The target is a bacterial YncE family protein.

Target sequence: MARKVYVNLQDENVLAVIDPATDTVVGRYPVEGCQGNHGMALDPEHHRAFLACQGNDVLTVFNLDSHQAIAHLPMAKGADVVAFDPGLGRIYVACSIGAISVFQEDDPDHFRKLEDFPVEKKVHSLAVDVRTHRVYAPEEQEGGQPVARMVIFEAIAGAPAVSPEAGR

Starting minibinder sequence: MSDDDDLLIEIMDELKGLSPKKKLRKIEKRYAKELGIPDKNAKFGLEEELKNMSEEEQETVAKMAAIILLKELQNKRGINYAVED

A model of the two together, with the target as the first chain:
């Protein structure tokens, strides 16, 4: 199966497509309605990309077949890493202002904002375990003090809830 | 080869063959290096959770931490990419 690499050219508002077998750029696509496409995650089953647009604070859903933006949803400021849970259709964005922005893919053409779940400021990264639907996020400060602390949140199916586990 | 490729290879080599707890400790240290804080302050704080986890669950935690570290390194270099299977 041919593998593609998708690269955000953030300063150009472009999604570049690279064929790693030949090390060639096979596409350069404007991401309409997006400024500063930064973090990215894929839903490869439906050929969708989720782009955190840091310059205008939207999540942009990009169709990898048509090469067009098909949705724009409000997102918290300071968006960085994006993660996708295909089992729940759930999209998570670490937002350094102090939120995880949470979205729902109802189907490949319909998306909803669920919430901005509050977390510490300076959370820039996250990962989701698709088997347990747990979201892992590193805190870089607590009460303004530098730390390197991992917190784990539980995602609840059908609800906008991401809740910290007891014991962190 | 770029400096980014060398760093990724180095990280992968350091984690190869290690137990989940040892992987996690290495990832903690590298993550704290990115934050510029002392190693003694660089604890994810998962010790009690890990005690209640199977080896498979511990490996999952180490995998999540590795993904988080790799994404942080990509973010700091200003290159964000994803690979489609």
């Amino acid at each position: 199966m041919a593998r593609k690499v998708y690269v955000n050219l953030q300063d150009e508002n472009v999604l570049a497509v690279i064929d790693p077998a030949t090390d060639t750029v096979v596409g350069r696509y404007p991401v309409e309605g997006c400024q500063g496409n930064h973090g990215m995650a894929l839903d490869p089953e439906h050929h969708r990309a989720f782009l955190a647009c840091q310059g205008n604070d939207v999540l942009t859903v990009f169709n990898l077949d048509s090469h067009q933006a098909i949705a724009h949803l409000p997102m918290a400021k300071g968006a960085d890493v994006v993660a996708f849970d295909p089992g729940l259709g759930r999209i998570y964005v670490a937002c350094s202002i102090g939120a995880i922005s949470v979205f729902q893919e109802d189907d490949p053409d319909h998306f909803r904002k669920l919430e901005d779940f509050p977390v510490e400021k300076k959370v820039h990264s996250l990962a989701v375990d698709v088997r347990t639907h747990r979201v892992y996020a590193p805190e870089e400060q607590e009460g303004g003090q530098p730390v390197a602390r991992m917190v784990i949140f539980e995602a609840i199916a059908g609800a906008p809830a991401v809740s910290p586990e007891a014991g962190r | 080869m770029s400096d980014d490729d060398d760093l990724l290879i180095e990280i992968m080599d350091e984690l190869k063959g290690l137990s989940p707890k040892k992987k996690l400790r290495k990832i903690e240290k590298r993550y704290a290096k990115e934050l510029g804080i002392p190693d003694k302050n660089a604890k994810f704080g998962l010790e009690e959770e890990l005690k209640n986890m199977s080896e498979e669950e511990q490996e999952t935690v180490a995998k999540m931490a590795a993904i988080i570290l790799l994404k942080e390194l990509q973010n700091k270099r200003g290159i964000n990419y994803a690979v489609e299977d």

All the structures and binding outcomes described here come from computation, and none has been measured.

## Variant 1: E56D

E56D, in the binder's fourth helix, leaves predicted affinity about where it was. Glu56 forms a salt bridge with the target's Arg131, whereas the shorter Asp makes no lasting contact. That charge pair seems to contribute little, and the starting design remains the template.

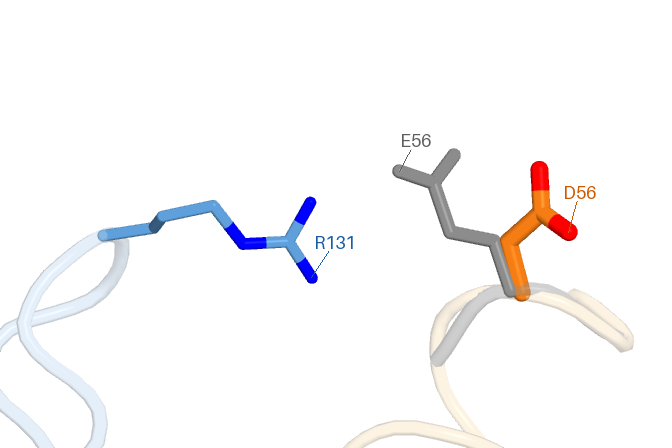
E56D beside the target's Arg131, with the old side chain in gray, the new one in orange and the target in blue. In every panel, a dashed line is a polar contact in that particular model; a bond that most other predictions lack is treated as absent in the text.

## Variant 2: E72D

E72D, farther along helix 4, is predicted to boost binding. Glu72 sits near the target's Glu140, a like charge. Asp72 is still close to that acid but also rests against the target's Ser125, so a better local fit is a likelier explanation than escape from repulsion. This variant becomes the template.

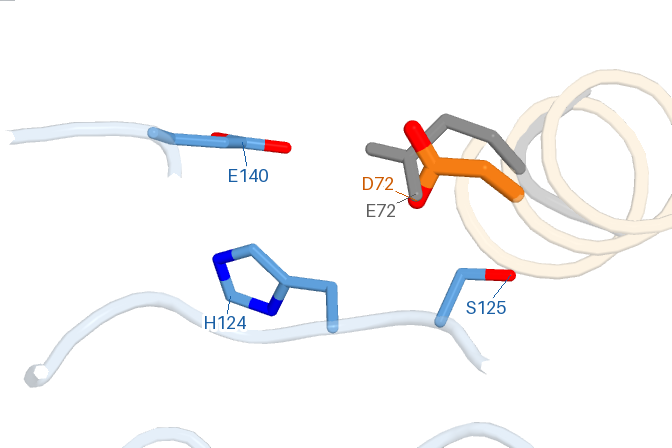
E72D with the target's His124, Ser125 and Glu140.

## Variant 3: F44L

With F44L, predicted affinity falls sharply. Phe44, in a binder loop, lies against the target's Ala148 and Met150 and makes a main-chain hydrogen bond with Met150. Leu keeps none of this, and a new salt bridge from binder Lys76 to target Glu140 does not compensate. Because the backbone bond goes too, the ring probably holds the loop in place as well as covering nonpolar surface. The template keeps Phe44.

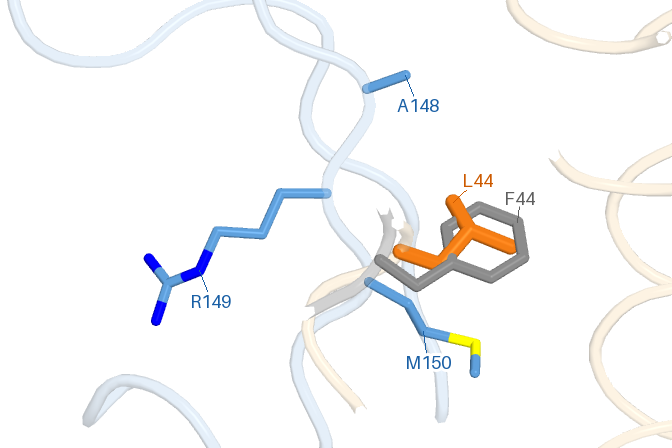
F44L with the target's Ala148, Arg149 and Met150.

## Variant 4: A42D/D72E/A82S

A42D/D72E/A82S scores below the template and is dropped. Binder loop residue 42 only grazes the target's Ala148, as either Ala or Asp, and Glu72 merely brushes the target's His124 and Ser125. In the binder's strand, Ser82 keeps the backbone pairing with target Tyr6 and the contact with Leu42, but loses Met40. The binder's Tyr31 and Leu35 also lose their packing. The cost cannot be assigned to any one mutation.

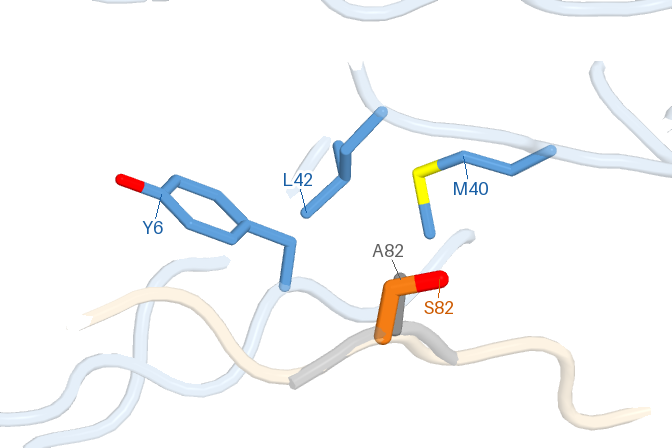
A82S with the target's Tyr6, Met40 and Leu42.

## Variant 5: F44Y/V61T

The calculation strongly disfavors F44Y/V61T. In helix 4, Thr61 meets the target's Tyr136 as Val did. Tyr44, however, gives up the hold Phe had on the target's Ala148 and Met150 and only skims Arg149, while binder Tyr31 also comes off Ala148. The contacts point to position 44, although this pair alone cannot clear V61T. Neither is kept.

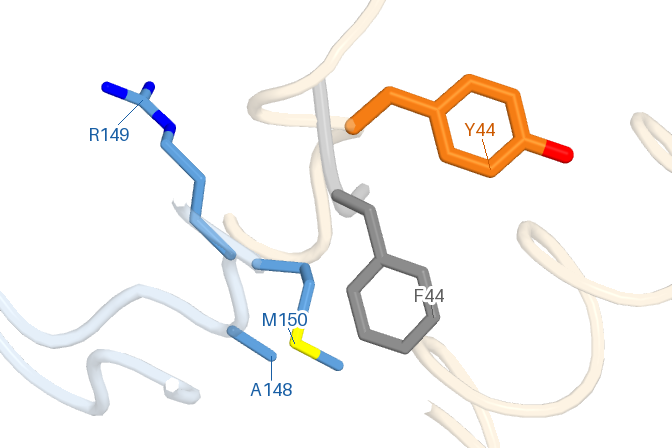
F44Y with the target's Ala148, Arg149 and Met150.

## Variant 6: D13F/R30Y/E56D

With D13F/R30Y/E56D, predicted affinity rises, and all three mutations enter the template. Positions 13 and 30, in helices 1 and 2, have no persistent contact with the target before or after. Asp56 forms a salt bridge to the target's Arg131 that Glu56 lacks in this comparison, the reverse of variant 1, so the bridge appears to come and go with either acid. A backbone bond from binder Asn41 to target Ala148 is lost. The contacts offer no clear explanation for the gain.

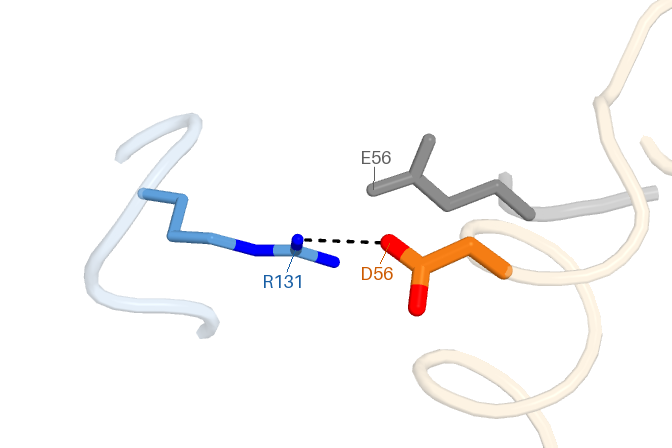
E56D with the target's Arg131.

## Variant 7: K71Q

K71Q, in helix 4, is predicted to diminish binding. Both Lys and Gln lean on the target's Val81, and Gln adds a hydrogen bond to the backbone of target Leu126. Elsewhere, binder Asn41 regains its bond to target Ala148, while binder Asn75 leaves target His38. That lost packing or the lost positive charge may outweigh the added hydrogen bonds. Lys71 stays.

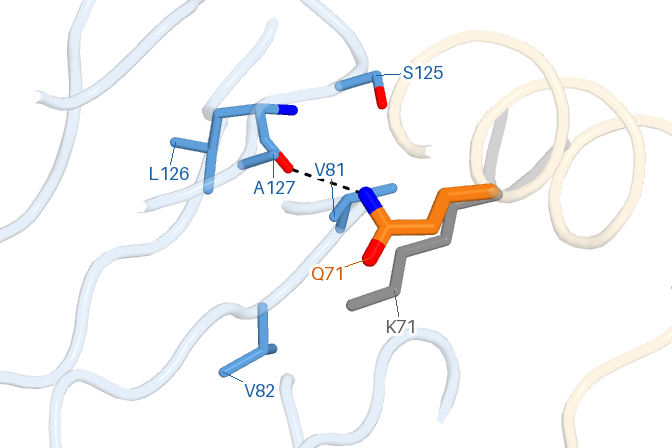
K71Q among the target's Val81, Val82, Ser125, Leu126 and Ala127.

## Variant 8: Y31L

Y31L scores far below the template. From helix 2, Tyr31 covers the target's Pro138 and Ala148, whereas Leu finds no stable partner. Binder Phe44 also loses its backbone bond to Ala148, and binder Asp72 comes off target Ser125. Aromatic rings stack well on proline, and the shorter, branched Leu probably lacks the reach and flat face to substitute. Tyr31 is retained.

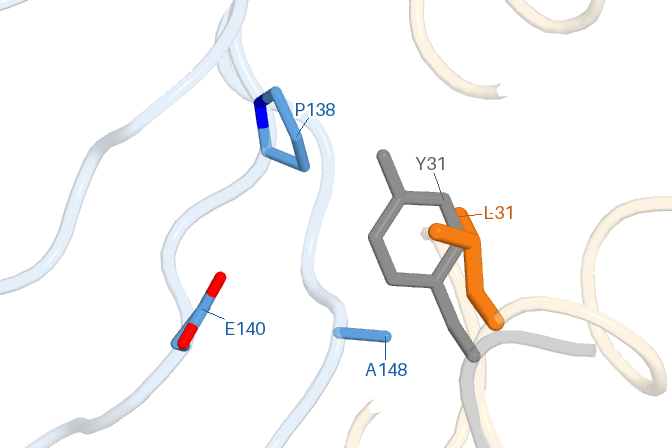
Y31L with the target's Pro138, Glu140 and Ala148.

## Variant 9: K43I

K43I makes no appreciable difference to predicted binding. In the binder loop, Lys43 lightly touches the target's Ala148 and Arg149, and Ile lets go of both. Binder Phe44 loses its backbone bond to Ala148, while binder Ile67 gains contact with target Ala127. The lysine side chain appears dispensable here, but the template is unchanged.

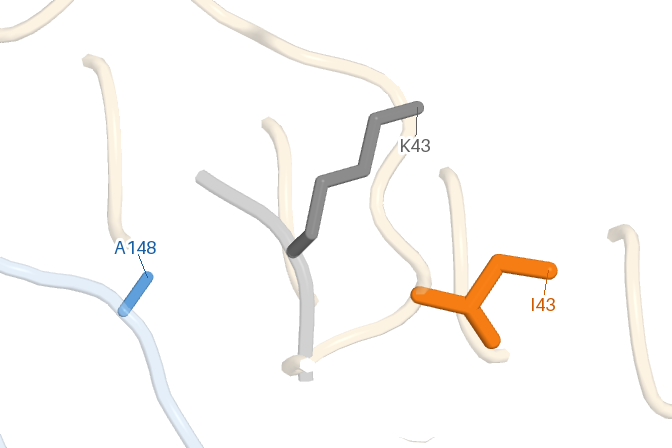
K43I beside the target's Ala148.

## Variant 10: F44Y

On its own, F44Y is predicted to diminish binding greatly. Phe44 nestles against the target's Ala148, Arg149 and Met150, with backbone bonds to Ala148 and Met150; Tyr retains only a glancing contact with Arg149. The added hydroxyl presumably finds no room or no polar partner where the ring sits. This mutation could therefore account for variant 5 by itself, and it is again discarded.

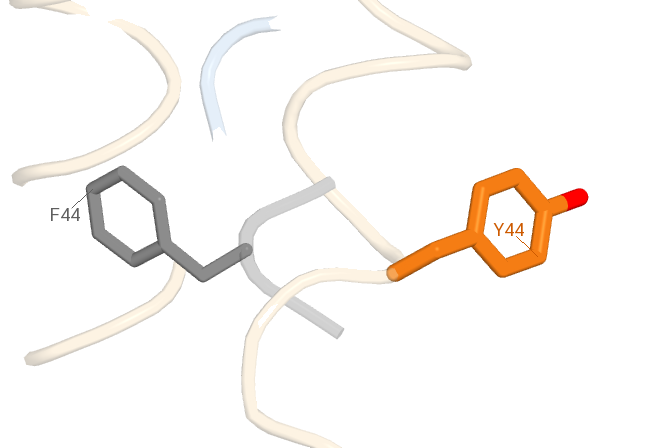
F44Y, with the old binder laid onto the new pose and no target residue near enough to draw.

## Variant 11: D72E/A82E

D72E/A82E is favored by the calculation and becomes the template. Glu72 lies against the target's His124 as well as Ser125, though still near Glu140. Glu82 preserves the backbone pairing with target Tyr6 and the contacts with Met40 and Leu42, plausibly through its methylenes. Binder Asn41 recovers its backbone bond to target Ala148. Since Asp72 was preferred in variant 2, the better acid here may depend on the rest of the binder, and this pair does not separate the two mutations.

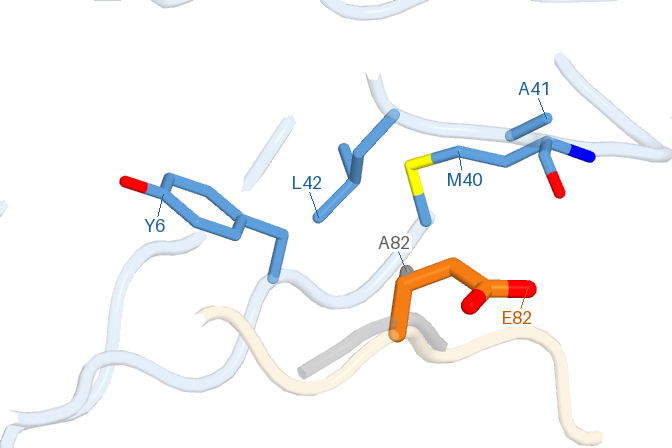
A82E with the target's Tyr6, Met40, Ala41 and Leu42.

## Variant 12: K43Y/E49L

K43Y/E49L brings a steep fall in predicted affinity. Tyr43 keeps the backbone bond that Lys43 now makes with the target's Ala148. In helix 3, Glu49 rests on the target's Ile152, but Leu49 hardly reaches it, and binder Leu46 loses Ile152 as well. A more hydrophobic side chain thus need not pack better against a hydrophobic neighbor. Either mutation could contribute to the loss, and both are set aside.

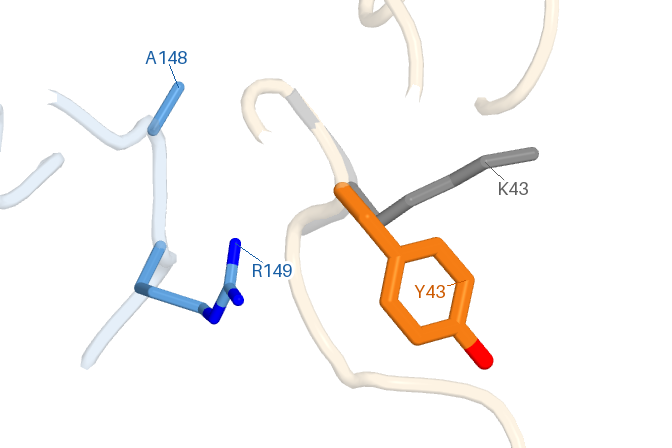
K43Y with the target's Ala148 and Arg149.

## Variant 13: K40P/K43Y/E49L

K40P/K43Y/E49L scores far below the template, and the binder shifts on the target. Loop position 40 has no settled contact as Lys or Pro. Tyr43 trades its backbone bond with target Ala148 for packing on Pro138 and Glu140 and a hydrogen bond to the latter, while Leu49 moves from target Ile152 to Met150. The binder's Tyr31 and Leu35 lose their contacts, which suggests that the loop, perhaps reshaped by proline, displaces helix 2. None of these mutations is carried forward.

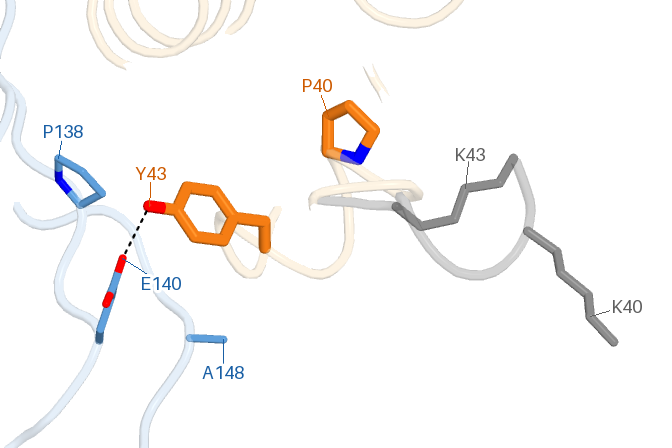
K43Y and K40P with the target's Pro138, Glu140 and Ala148, the old binder laid onto the new pose.

## Variant 14: E82A

The reversion E82A scores level with the template, which keeps Glu82. Ala makes the same backbone bond to the target's Tyr6 and the same contacts with Met40 and Leu42. The carboxylate apparently adds little, suggesting that the gain in variant 11 owes more to D72E.

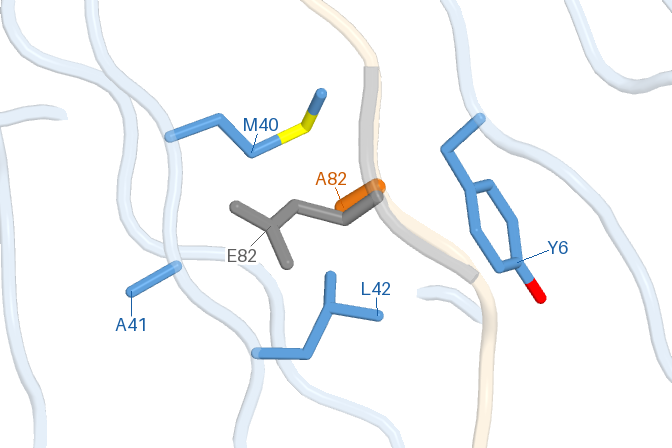
E82A with the target's Tyr6, Met40, Ala41 and Leu42.

## Variant 15: M64F/E84H

M64F/E84H is heavily disfavored by the calculation. In helix 4, Phe64 retains methionine's contacts with the target's Ala127, Asp129 and Tyr136 and adds Val128. In the strand, His84 keeps the backbone pairing with target Lys4 and touches Tyr6 and Pro44, but loses glutamate's hydrogen bond to Tyr6. Binder Lys43, Glu49 and Asp56 also lose their partners. The rigid ring at 64 may nudge the binder out of position, or the missing hydrogen bond may matter; the pair cannot distinguish these. The template stands.

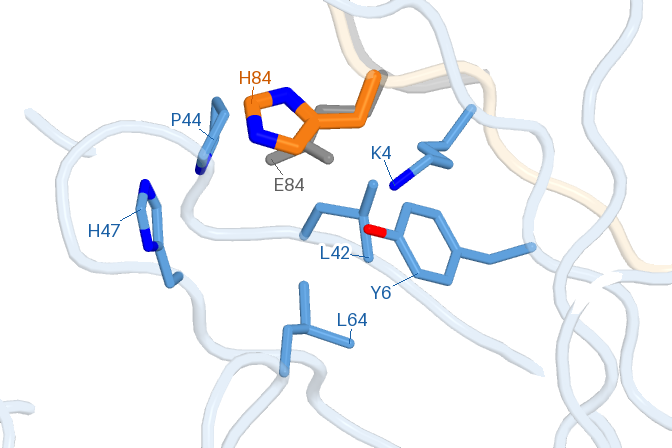
E84H among the target's Lys4, Tyr6, Leu42, Pro44, His47 and Leu64.

## Variant 16: Y31L/K43Y/E82A

For Y31L/K43Y/E82A, predicted affinity drops drastically, and the variant is rejected. The binder cannot be placed reliably, so there are no new contacts to interpret. Removing the Tyr31 ring from the target's Pro138 and Ala148 is a likely cause, given variant 8. E82A alone was neutral, while K43Y may add to the loss.

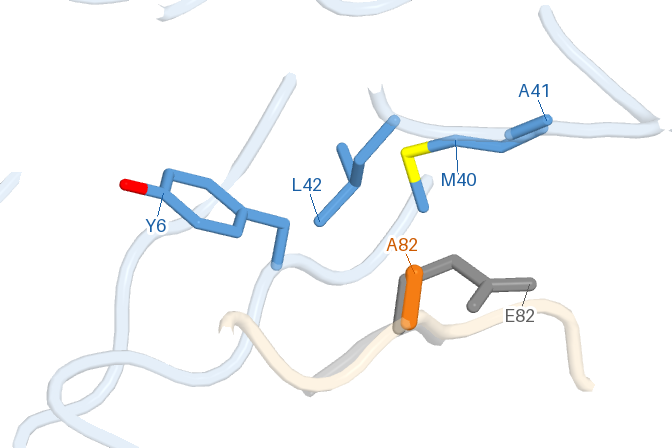
E82A and the target's Tyr6, Met40, Ala41 and Leu42.

## Variant 17: K43Y

K43Y alone is predicted to diminish binding. Tyr43 loses the backbone bond to the target's Ala148 and only brushes that residue and Arg149, and binder Glu49 comes off target Ile152. New contacts from binder Ile37, Asn41 and Thr60 do not make up the difference. As Ile was tolerated on an earlier template, the bulky ring is a likelier problem than the lost charge. The larger drop in variant 12 suggests that E49L adds a cost alongside it. Lys43 stays.

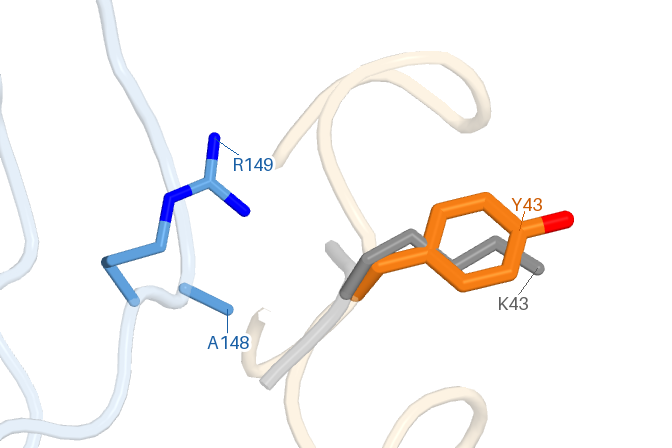
K43Y beside the target's Ala148 and Arg149.

## The final design

The best design is variant 11, whose predicted binding is far stronger than that of the starting sequence. It carries D13F/R30Y/E56D/A82E, with position 72 back at its original Glu.

Final sequence: MSDDDDLLIEIMFELKGLSPKKKLRKIEKYYAKELGIPDKNAKFGLEEELKNMSEDEQETVAKMAAIILLKELQNKRGINYEVED

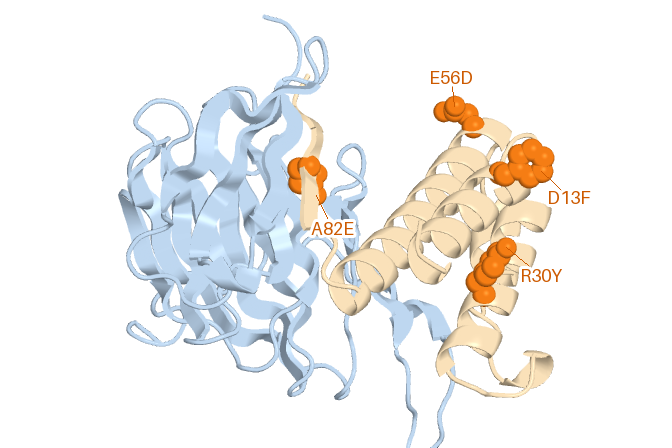
The whole final complex, with the target in pale blue, the binder in pale orange and the side chains that differ from the start as orange spheres.

## What this target wants

The predictions most clearly favor two aromatic residues on the binder: Phe44 against the target's Ala148 and Met150, and Tyr31 over its Pro138 and Ala148. Leu at either position is very costly, as is Tyr at 44. The surrounding loop does best when it keeps its backbone bonds to the target, with Lys or Ile at 43 and with binder Leu46 and Glu49 resting on target Ile152. Tyr at 43 is disfavored in every combination tried.

Along helix 4, the favored design sets Val61, Met64 and Ile68 against the target surface around Ala127 and Tyr136, although none was varied alone. Lys is preferred to Gln at 71. Either acid serves at 56, and the choice at 72 depends on context, with the preferred one packing against target Ser125 each time. The binder's terminal strand pairs through residues 80, 82 and 84 with the backbone of target Asn8, Tyr6 and Lys4. Position 82 accepts Ala or Glu, both of which reach target Met40 and Leu42.

Binder Pro40, Asp42, Leu49, Thr61, Phe64, Ser82 and His84 appear only in disfavored combinations, so the evidence against each is weaker, just as the benefit of Phe13 and Tyr30 is never isolated. Overall, the predictions favor preserving the aromatic packing and backbone pairing over gaining an extra salt bridge or hydrogen bond at their expense.